# Editing a nanobody against a Microthrix plasmid stabilization protein

The target is a plasmid stabilization system protein from Microthrix, or possibly one domain of it.

Target sequence: MNGLTVSGRRLRSEFHPSAEDDLTEAWSWYEEQQPGLGDRFLDAVRAALDNVAQWPNSGTSAIEDPDGGIVERRVATWTFPYAIRYRTIGESIVVMAIYHQRRHPDFGTDRTP

Starting nanobody: QVQLQESGGGLVQAGGSLRLSCTTSGLTKSYFGLSWFRQAPGEEREFVGAINLLTDTTDYADSVKGRFTISRDNAKNTFYLQMNSLKTEDTAVYYCAASRRVTVTSVSDVDYWGQGTQVTVSS

This is the structural model for those sequences.
């Protein structure tokens, strides 16, 4: 052990119902562009979520409460122009939105777990 | 077309174990939920457990937590329900199910059903 301690814990991942809709809409759009592109998009989402489950604090602050506490974080998908916004609640990650990075920053901010 | 076929049901004594299999075909990556439901005679079909295929997260009904485990073998297009410490209350027809939803907790979330396999737990 070189002084780095890893807990080895992965958090569970859960989805807000509207984030499930986001996923389906993005998949459908990419499939319309090119068959199989939606599946590659899903692989990028899976990779990002796997990283967040292992390292939940790796995302950048996306939503803060009035006291400056971080409510939601975001991560970018690899190779696709999409971001995933999520909360950490207990030992779970809750995916709140999956959205194209050019969308308005308030997209899906009214969703509650 | 999505098709699901259960197998592995049968008669088992209370306290015993049984593993159900569900062979799938026609599932594209847009199907995010595989699940097990069960139905006892005269009862409504009830949720047993599910696996989220995007993140491999599993969830279970309270009545089976700690006793039942879902797993999958992608090379065989099969997912499983391992049932341990079986009780007579677990007697039911078990159905596998597929869904475009990531989170599956009720029959309204299900898009496709298998034919069902009978599990009978004797005392």
């Amino acid at each position: 052990m070189n002084g780095l301690t890893v807990s080895g814990r992965r958090l569970r991942s859960e989805f807000h119902p509207s984030a499930e809709d986001d996923l389906t809409e993005a998949w459908s759009w990419y499939e319309e562009q090119q068959p199989g592109l939606g599946d590659r998009f899903l692989d990028a989402v899976r990779a990002a979520l796997d990283n967040v489950a292992q390292w939940p604090n790796s995302g950048t602050s996306a939503i803060e409460d009035p006291d400056g506490g971080i409510v939601e974080r975001r991560v970018a998908t690899w190779t696709f122009p999409y971001a995933i916004r999520y909360r950490t609640i207990g030992e779970s990650i809750v995916v709140m939105a999956i959205y194209h990075q050019r969308r308005h920053p308030d997209f899906g901010t009214d969703r509650t777990p | 077309q999505v098709q699901l076929q259960e197998s592995g049901g049968g008669l088992v004594q209370a306290g015993g174990s049984l593993r159900l299999s569900c062979t799938t075909s026609g599932l594209t990556k847009s199907y995010f939920g595989l699940s097990w439901f069960r139905q006892a005679p005269g009862e409504e079909r009830e949720f047993v457990g599910a696996i989220n295929l995007l993140t491999d997260t599993t969830d279970y009904a309270d009545s089976v937590k700690g006793r039942f485990t879902i797993s999958r073998d992608n090379a065989k297009n099969t997912f499983y329900l391992q049932m341990n410490s079986l009780k007579t209350e677990d007697t039911a027809v078990y159905y596998c199910a597929a869904s475009r939803r990531v989170t599956v907790t009720s029959v309204s979330d299900v898009d496709y059903w298998g034919q069902g396999t009978q599990v009978t737990v004797s005392s």

The site combines a strand, R12 to F15, with helical residues E20, L23, W27, D39, L42, D43, R46 and L49. Numbering is sequential along each chain, not by an antibody scheme. All structures and outcomes here are computed, and none has been checked at the bench. Each mutant edits the current lead, initially the starting nanobody, and is compared with it.

## S to L at position 30, F to Y at 32, N to E at 52, L to K at 54

The calculation strongly disfavors this mutant and finds no reliable pose. In the lead, CDR1 residue S30 rests on target W27, and F32 on target L23 and L42. CDR2's N52 and L54 lie by target F15, where two new charges may be hard to accommodate.

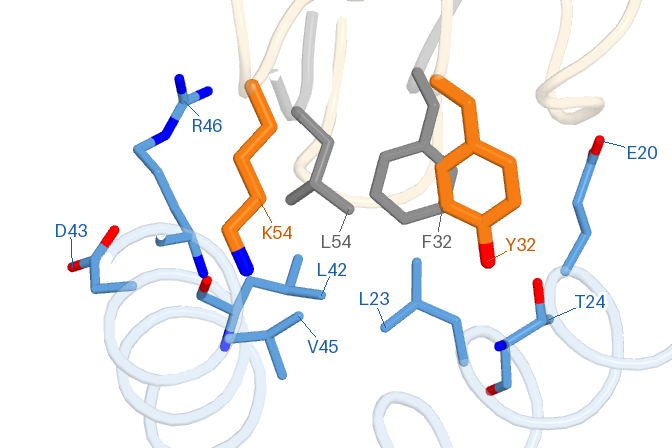
Edits at 54 and 32 overlaid on the lead's pose near target L23, L42 and R46, with old side chains gray, new ones orange and target residues blue. Here and below, any dashes link polar atoms that lie close in one sampled model; the description keeps to bonds found in a majority of the models.

## L to I at position 53, T to V at 55, R to T at 101, V to R at 102

Predicted affinity decreases. In CDR3, position 101 trades salt bridges with target E20 and D21 for a hydrogen bond to T24, while R102 loses valine's packing on target F15 and only grazes E20. Binder I53 lacks the backbone hydrogen bond to target R46, and V55 swaps target L49 for F15. The CDR3 losses are a plausible cause.

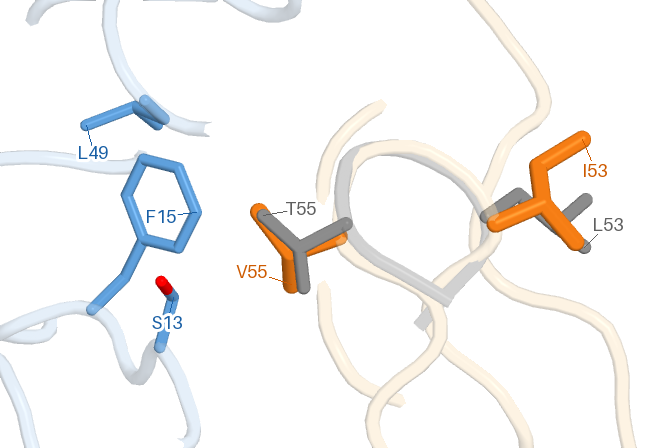
Edits at 55 and 53 beside target S13, F15 and L49.

## T to I at position 55, T to Y at 57, R to W at 101, V to Y at 102

This mutant badly underperforms in silico, with no credible placement. The two threonines lay along the target strand, and R101 paired with target E20 and D21. Four larger side chains at once may crowd the interface.

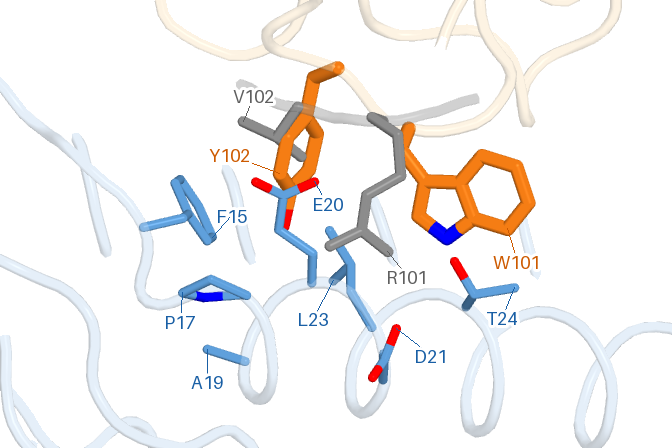
Edits at 102 and 101 overlaid near target F15, E20 and D21.

## V to K at position 102, T to G at 103

The pair is predicted to destabilize the complex severely, leaving its geometry uncertain. Lysine puts a charge where valine covered target F15, and glycine removes a hydroxyl beside target E20, to which T103 was hydrogen-bonded.

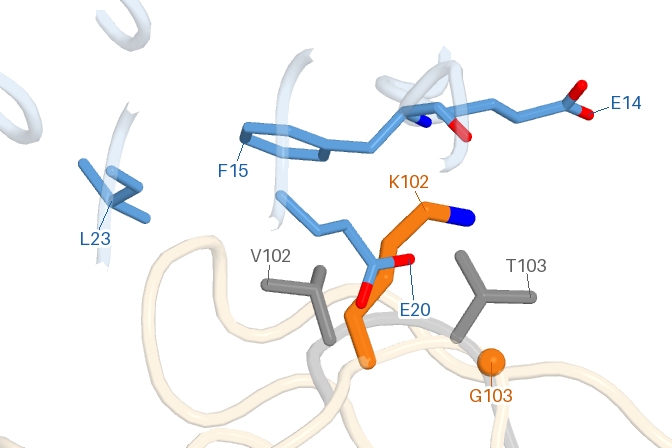
Edits at 102 and 103 overlaid near target F15 and E20.

## L to K at position 54, T to L at 55

This is a much poorer predicted binder, without a dependable pose. Binder L54 packed on target F15 and L49, and T55 on S13 and L49. Burying lysine's charge on that largely nonpolar surface is probably costly.

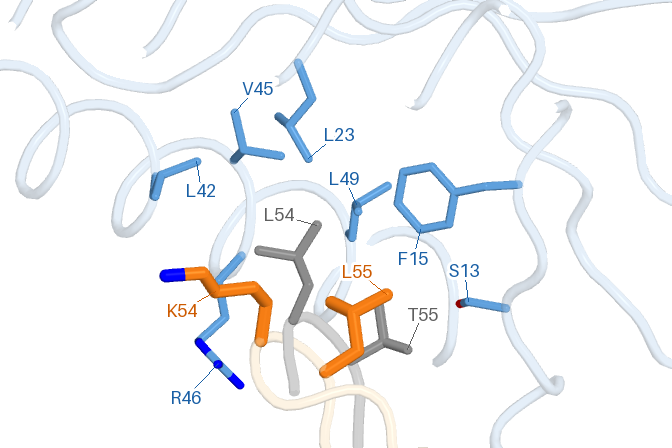
Edits at 55 and 54 overlaid near target S13, F15 and L49.

## L to G at position 54, T to I at 57

Predicted affinity falls sharply, and no convincing pose emerges. Glycine has no side chain to cover target F15 and L49, while isoleucine removes a polar group beside target R12.

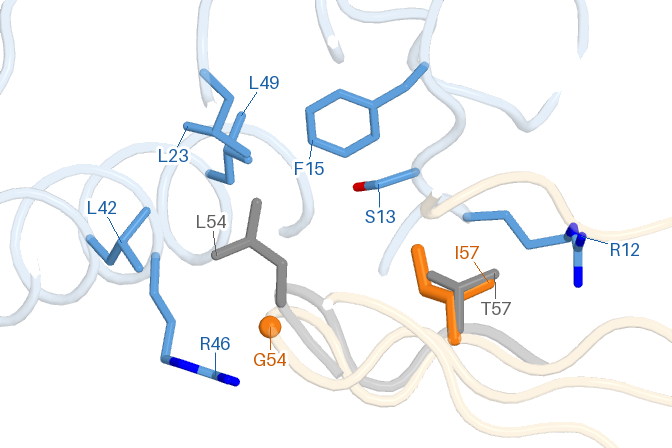
Edits at 54 and 57 overlaid near target R12, F15 and L49.

## F to Y at position 32, V to L at 102

The calculation favors this mutant, which becomes the current lead. Y32 still packs on target L23 and L42, and L102 keeps valine's contacts with target F15 and E20, perhaps filling the space better. Binder T28 gains target W27, and K29 adds contacts with target D39 and D43. Meanwhile, binder T55 leaves target L49 and T103 loses its hydrogen bonds to target E20.

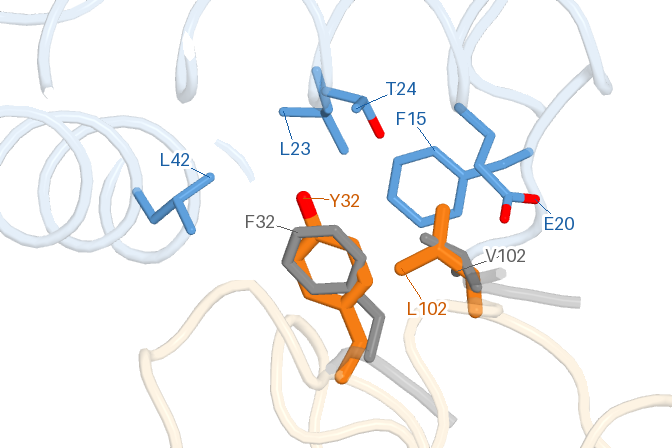
Edits at 102 and 32 beside target F15, E20, L23 and L42.

## Y to V at position 32, G to S at 33, T to N at 57, L to Y at 102

Predicted affinity increases, and all four edits carry forward. V32 gives up target L23 and L42, and position 33 still makes no lasting contact. Y102 loses a backbone hydrogen bond to target E20 but now reaches L23 as well as F15 and E20, so its ring may take over part of position 32's role. N57 stays on target R12 and adds a hydrogen bond to the S13 backbone. Binder L54 loses packing on target V45, R46 and L49.

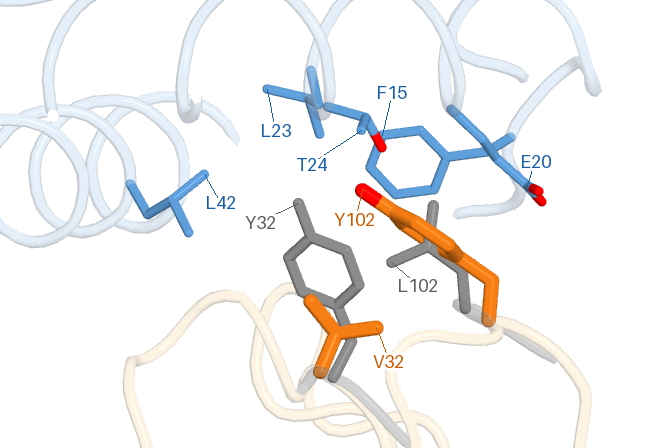
Edits at 102 and 32 beside target F15, L23 and L42.

## K to I at position 29, L to F at 54, D to L at 56, T to Y at 105

In silico, this mutant greatly underperforms and cannot be placed reliably. Two salt bridges lose their binder partners: K29 with target D43, and D56 with target R46. Phenylalanine also adds bulk where L54 met target L42. Binder T105 had no consistent contact.

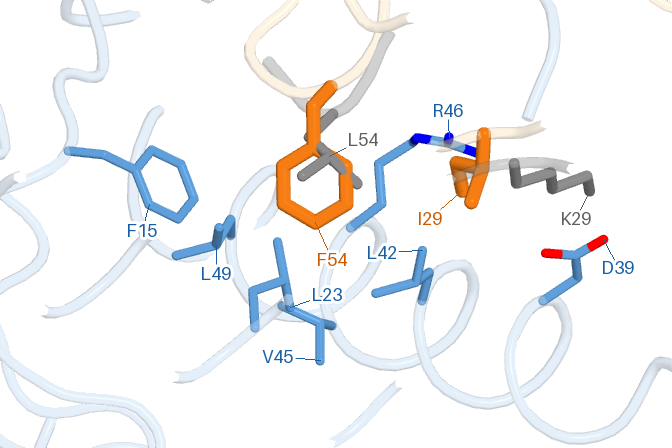
Edits at 54 and 29 near target F15, D39 and L42.

## S to N at position 30, L to I at 53

This pair is predicted to stabilize the complex and gives the new current lead. N30 rests on target W27 as serine did, and I53 keeps the backbone hydrogen bond to target R46. The unchanged contacts do not explain the gain.

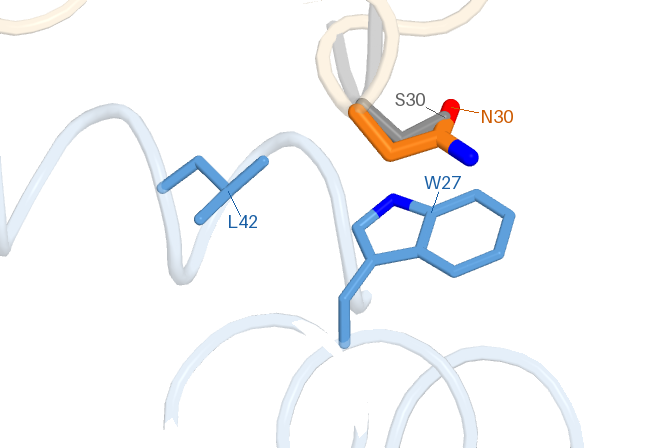
The edit at 30 beside target W27 and L42.

## L to E at position 54, D to M at 56

The mutant is heavily disfavored by the calculation, with no trustworthy pose. The acid in effect moves from 56, where it paired with target R46, to 54, where leucine covered target F15. Both placements look chemically worse.

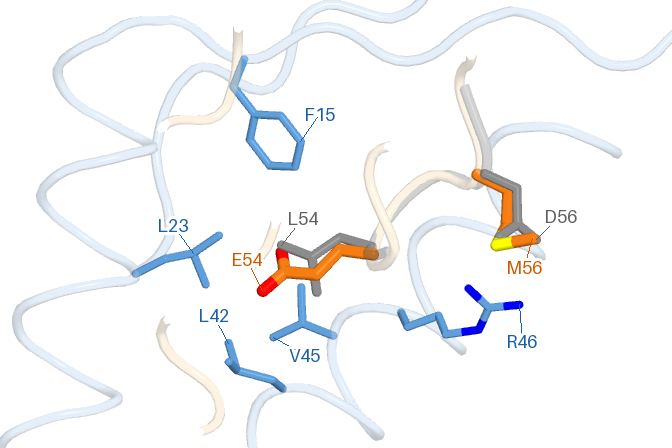
Edits at 54 and 56 overlaid near target F15 and R46.

## T to Q at position 28, I to T at 53, N to Y at 57, Y to N at 102

A far poorer predicted binder results. Q28 retains target W27 and T53 retains target R46. Y57 hydrogen-bonds to target R12 instead of the S13 backbone, and the smaller N102 regains a backbone bond to target E20 but misses L23. Binder K29 and T55 also shed contacts. The lost packing may outweigh a new salt bridge from binder R101 to target E20.

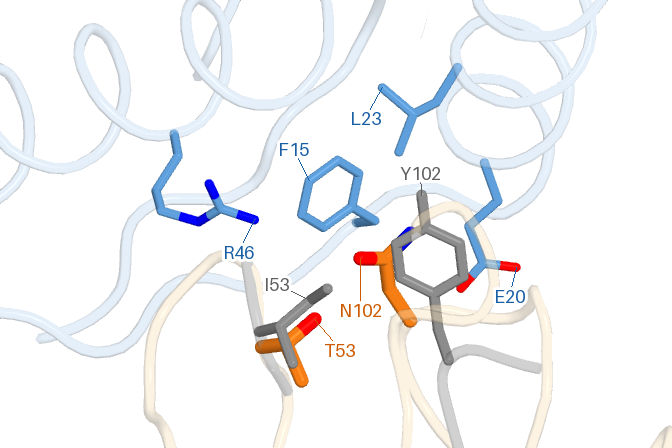
Edits at 102 and 53 beside target F15, L23 and R46.

## K to R at position 29, L to Y at 54, N to D at 57, T to Q at 58

Predicted affinity drops steeply, and the pose is unresolved. Arginine conserves the charge facing target D39 and D43, but the other edits alter the packing on target F15 and two residues that hydrogen-bond to the target strand. No single cause stands out.

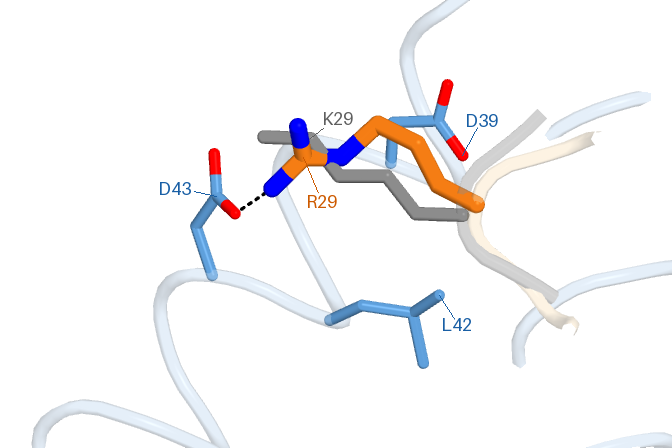
The edit at 29 beside target D39, L42 and D43.

## T to V at position 28, L to T at 54, D to I at 59, Y to K at 102

These edits are predicted to destabilize the complex greatly, with no clear binding mode. Two residues covering target F15 become more polar, and isoleucine cannot keep D59's salt bridge with target R12. The change beside target W27 is milder.

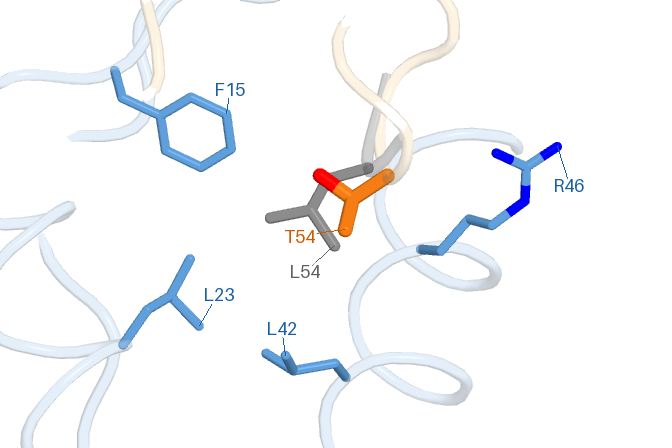
The edit at 54 overlaid near target F15, L23 and L42.

## N to L at position 30, Y to K at 102

The calculation strongly disfavors the pair and settles on no pose. Leucine might suit target W27, although both mutants carrying it fare badly. Lysine probably cannot replace tyrosine's broad contact with target F15 and L23, even with E20 nearby.

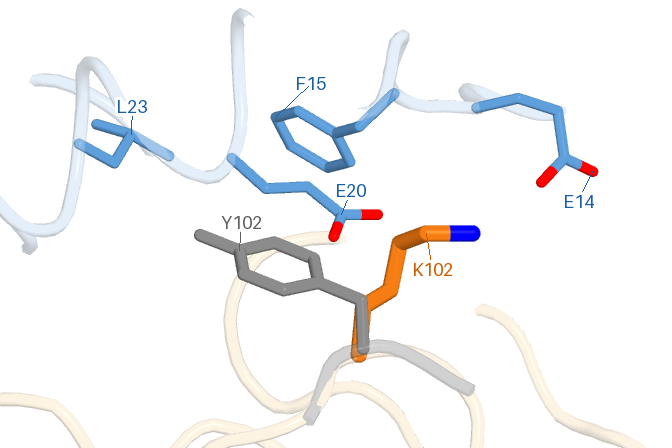
The edit at 102 overlaid near target F15, E20 and L23.

## L to M at position 54, D to S at 56, N to I at 57, Y to R at 102

This mutant underperforms by a wide margin in silico, and its pose shifts. R102 forms salt bridges with target E20 and D21 but abandons F15 and L23. M54 moves to target W27 and L42, I57 moves to E14 and F15, and S56 barely reaches R46. Binder T28 and K29 lose target W27 and D39, respectively. The new charge pairs apparently do not compensate.

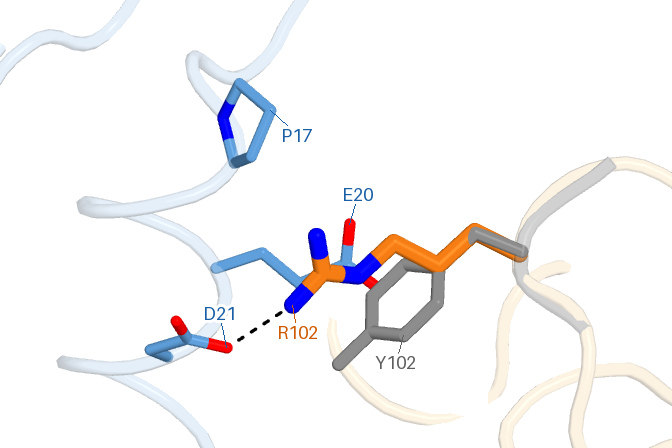
The edit at 102 beside target P17, E20 and D21, with the old binder laid onto the new pose.

## What the target wants

The best design carries N30, V32, S33, I53, N57 and Y102. It is a far better predicted binder than the start, with a confidently modelled interface.

Final sequence: QVQLQESGGGLVQAGGSLRLSCTTSGLTKNYVSLSWFRQAPGEEREFVGAINILTDNTDYADSVKGRFTISRDNAKNTFYLQMNSLKTEDTAVYYCAASRRYTVTSVSDVDYWGQGTQVTVSS

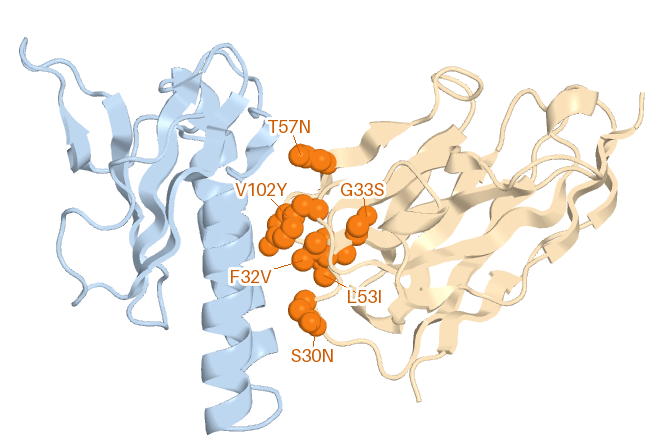
The final complex, with the target pale blue, the binder pale orange and side chains that differ from the start as orange spheres.

The predictions favor covering target F15 and L23 with nonpolar surface, supplied by binder L54 and Y102 with help from T55. Every mutant replacing L54 fares much worse, and every one with lysine, arginine or asparagine at 102 also loses, though none of these edits is tested alone. Tyrosine at 102 appears in both a favored and a disfavored mutant, so its context seems to matter.

Around that core, the predictions favor keeping complementary charges: binder K29 against target D43, D56 against R46, and D59 against R12. Modest polar side chains suit binder positions 28 and 30 on target W27, and 57 and 58 along the target strand, while position 53 holds target R46 through its backbone. They argue against putting charge over target F15, or giving up packing there to gain salt bridges with target E20 and D21.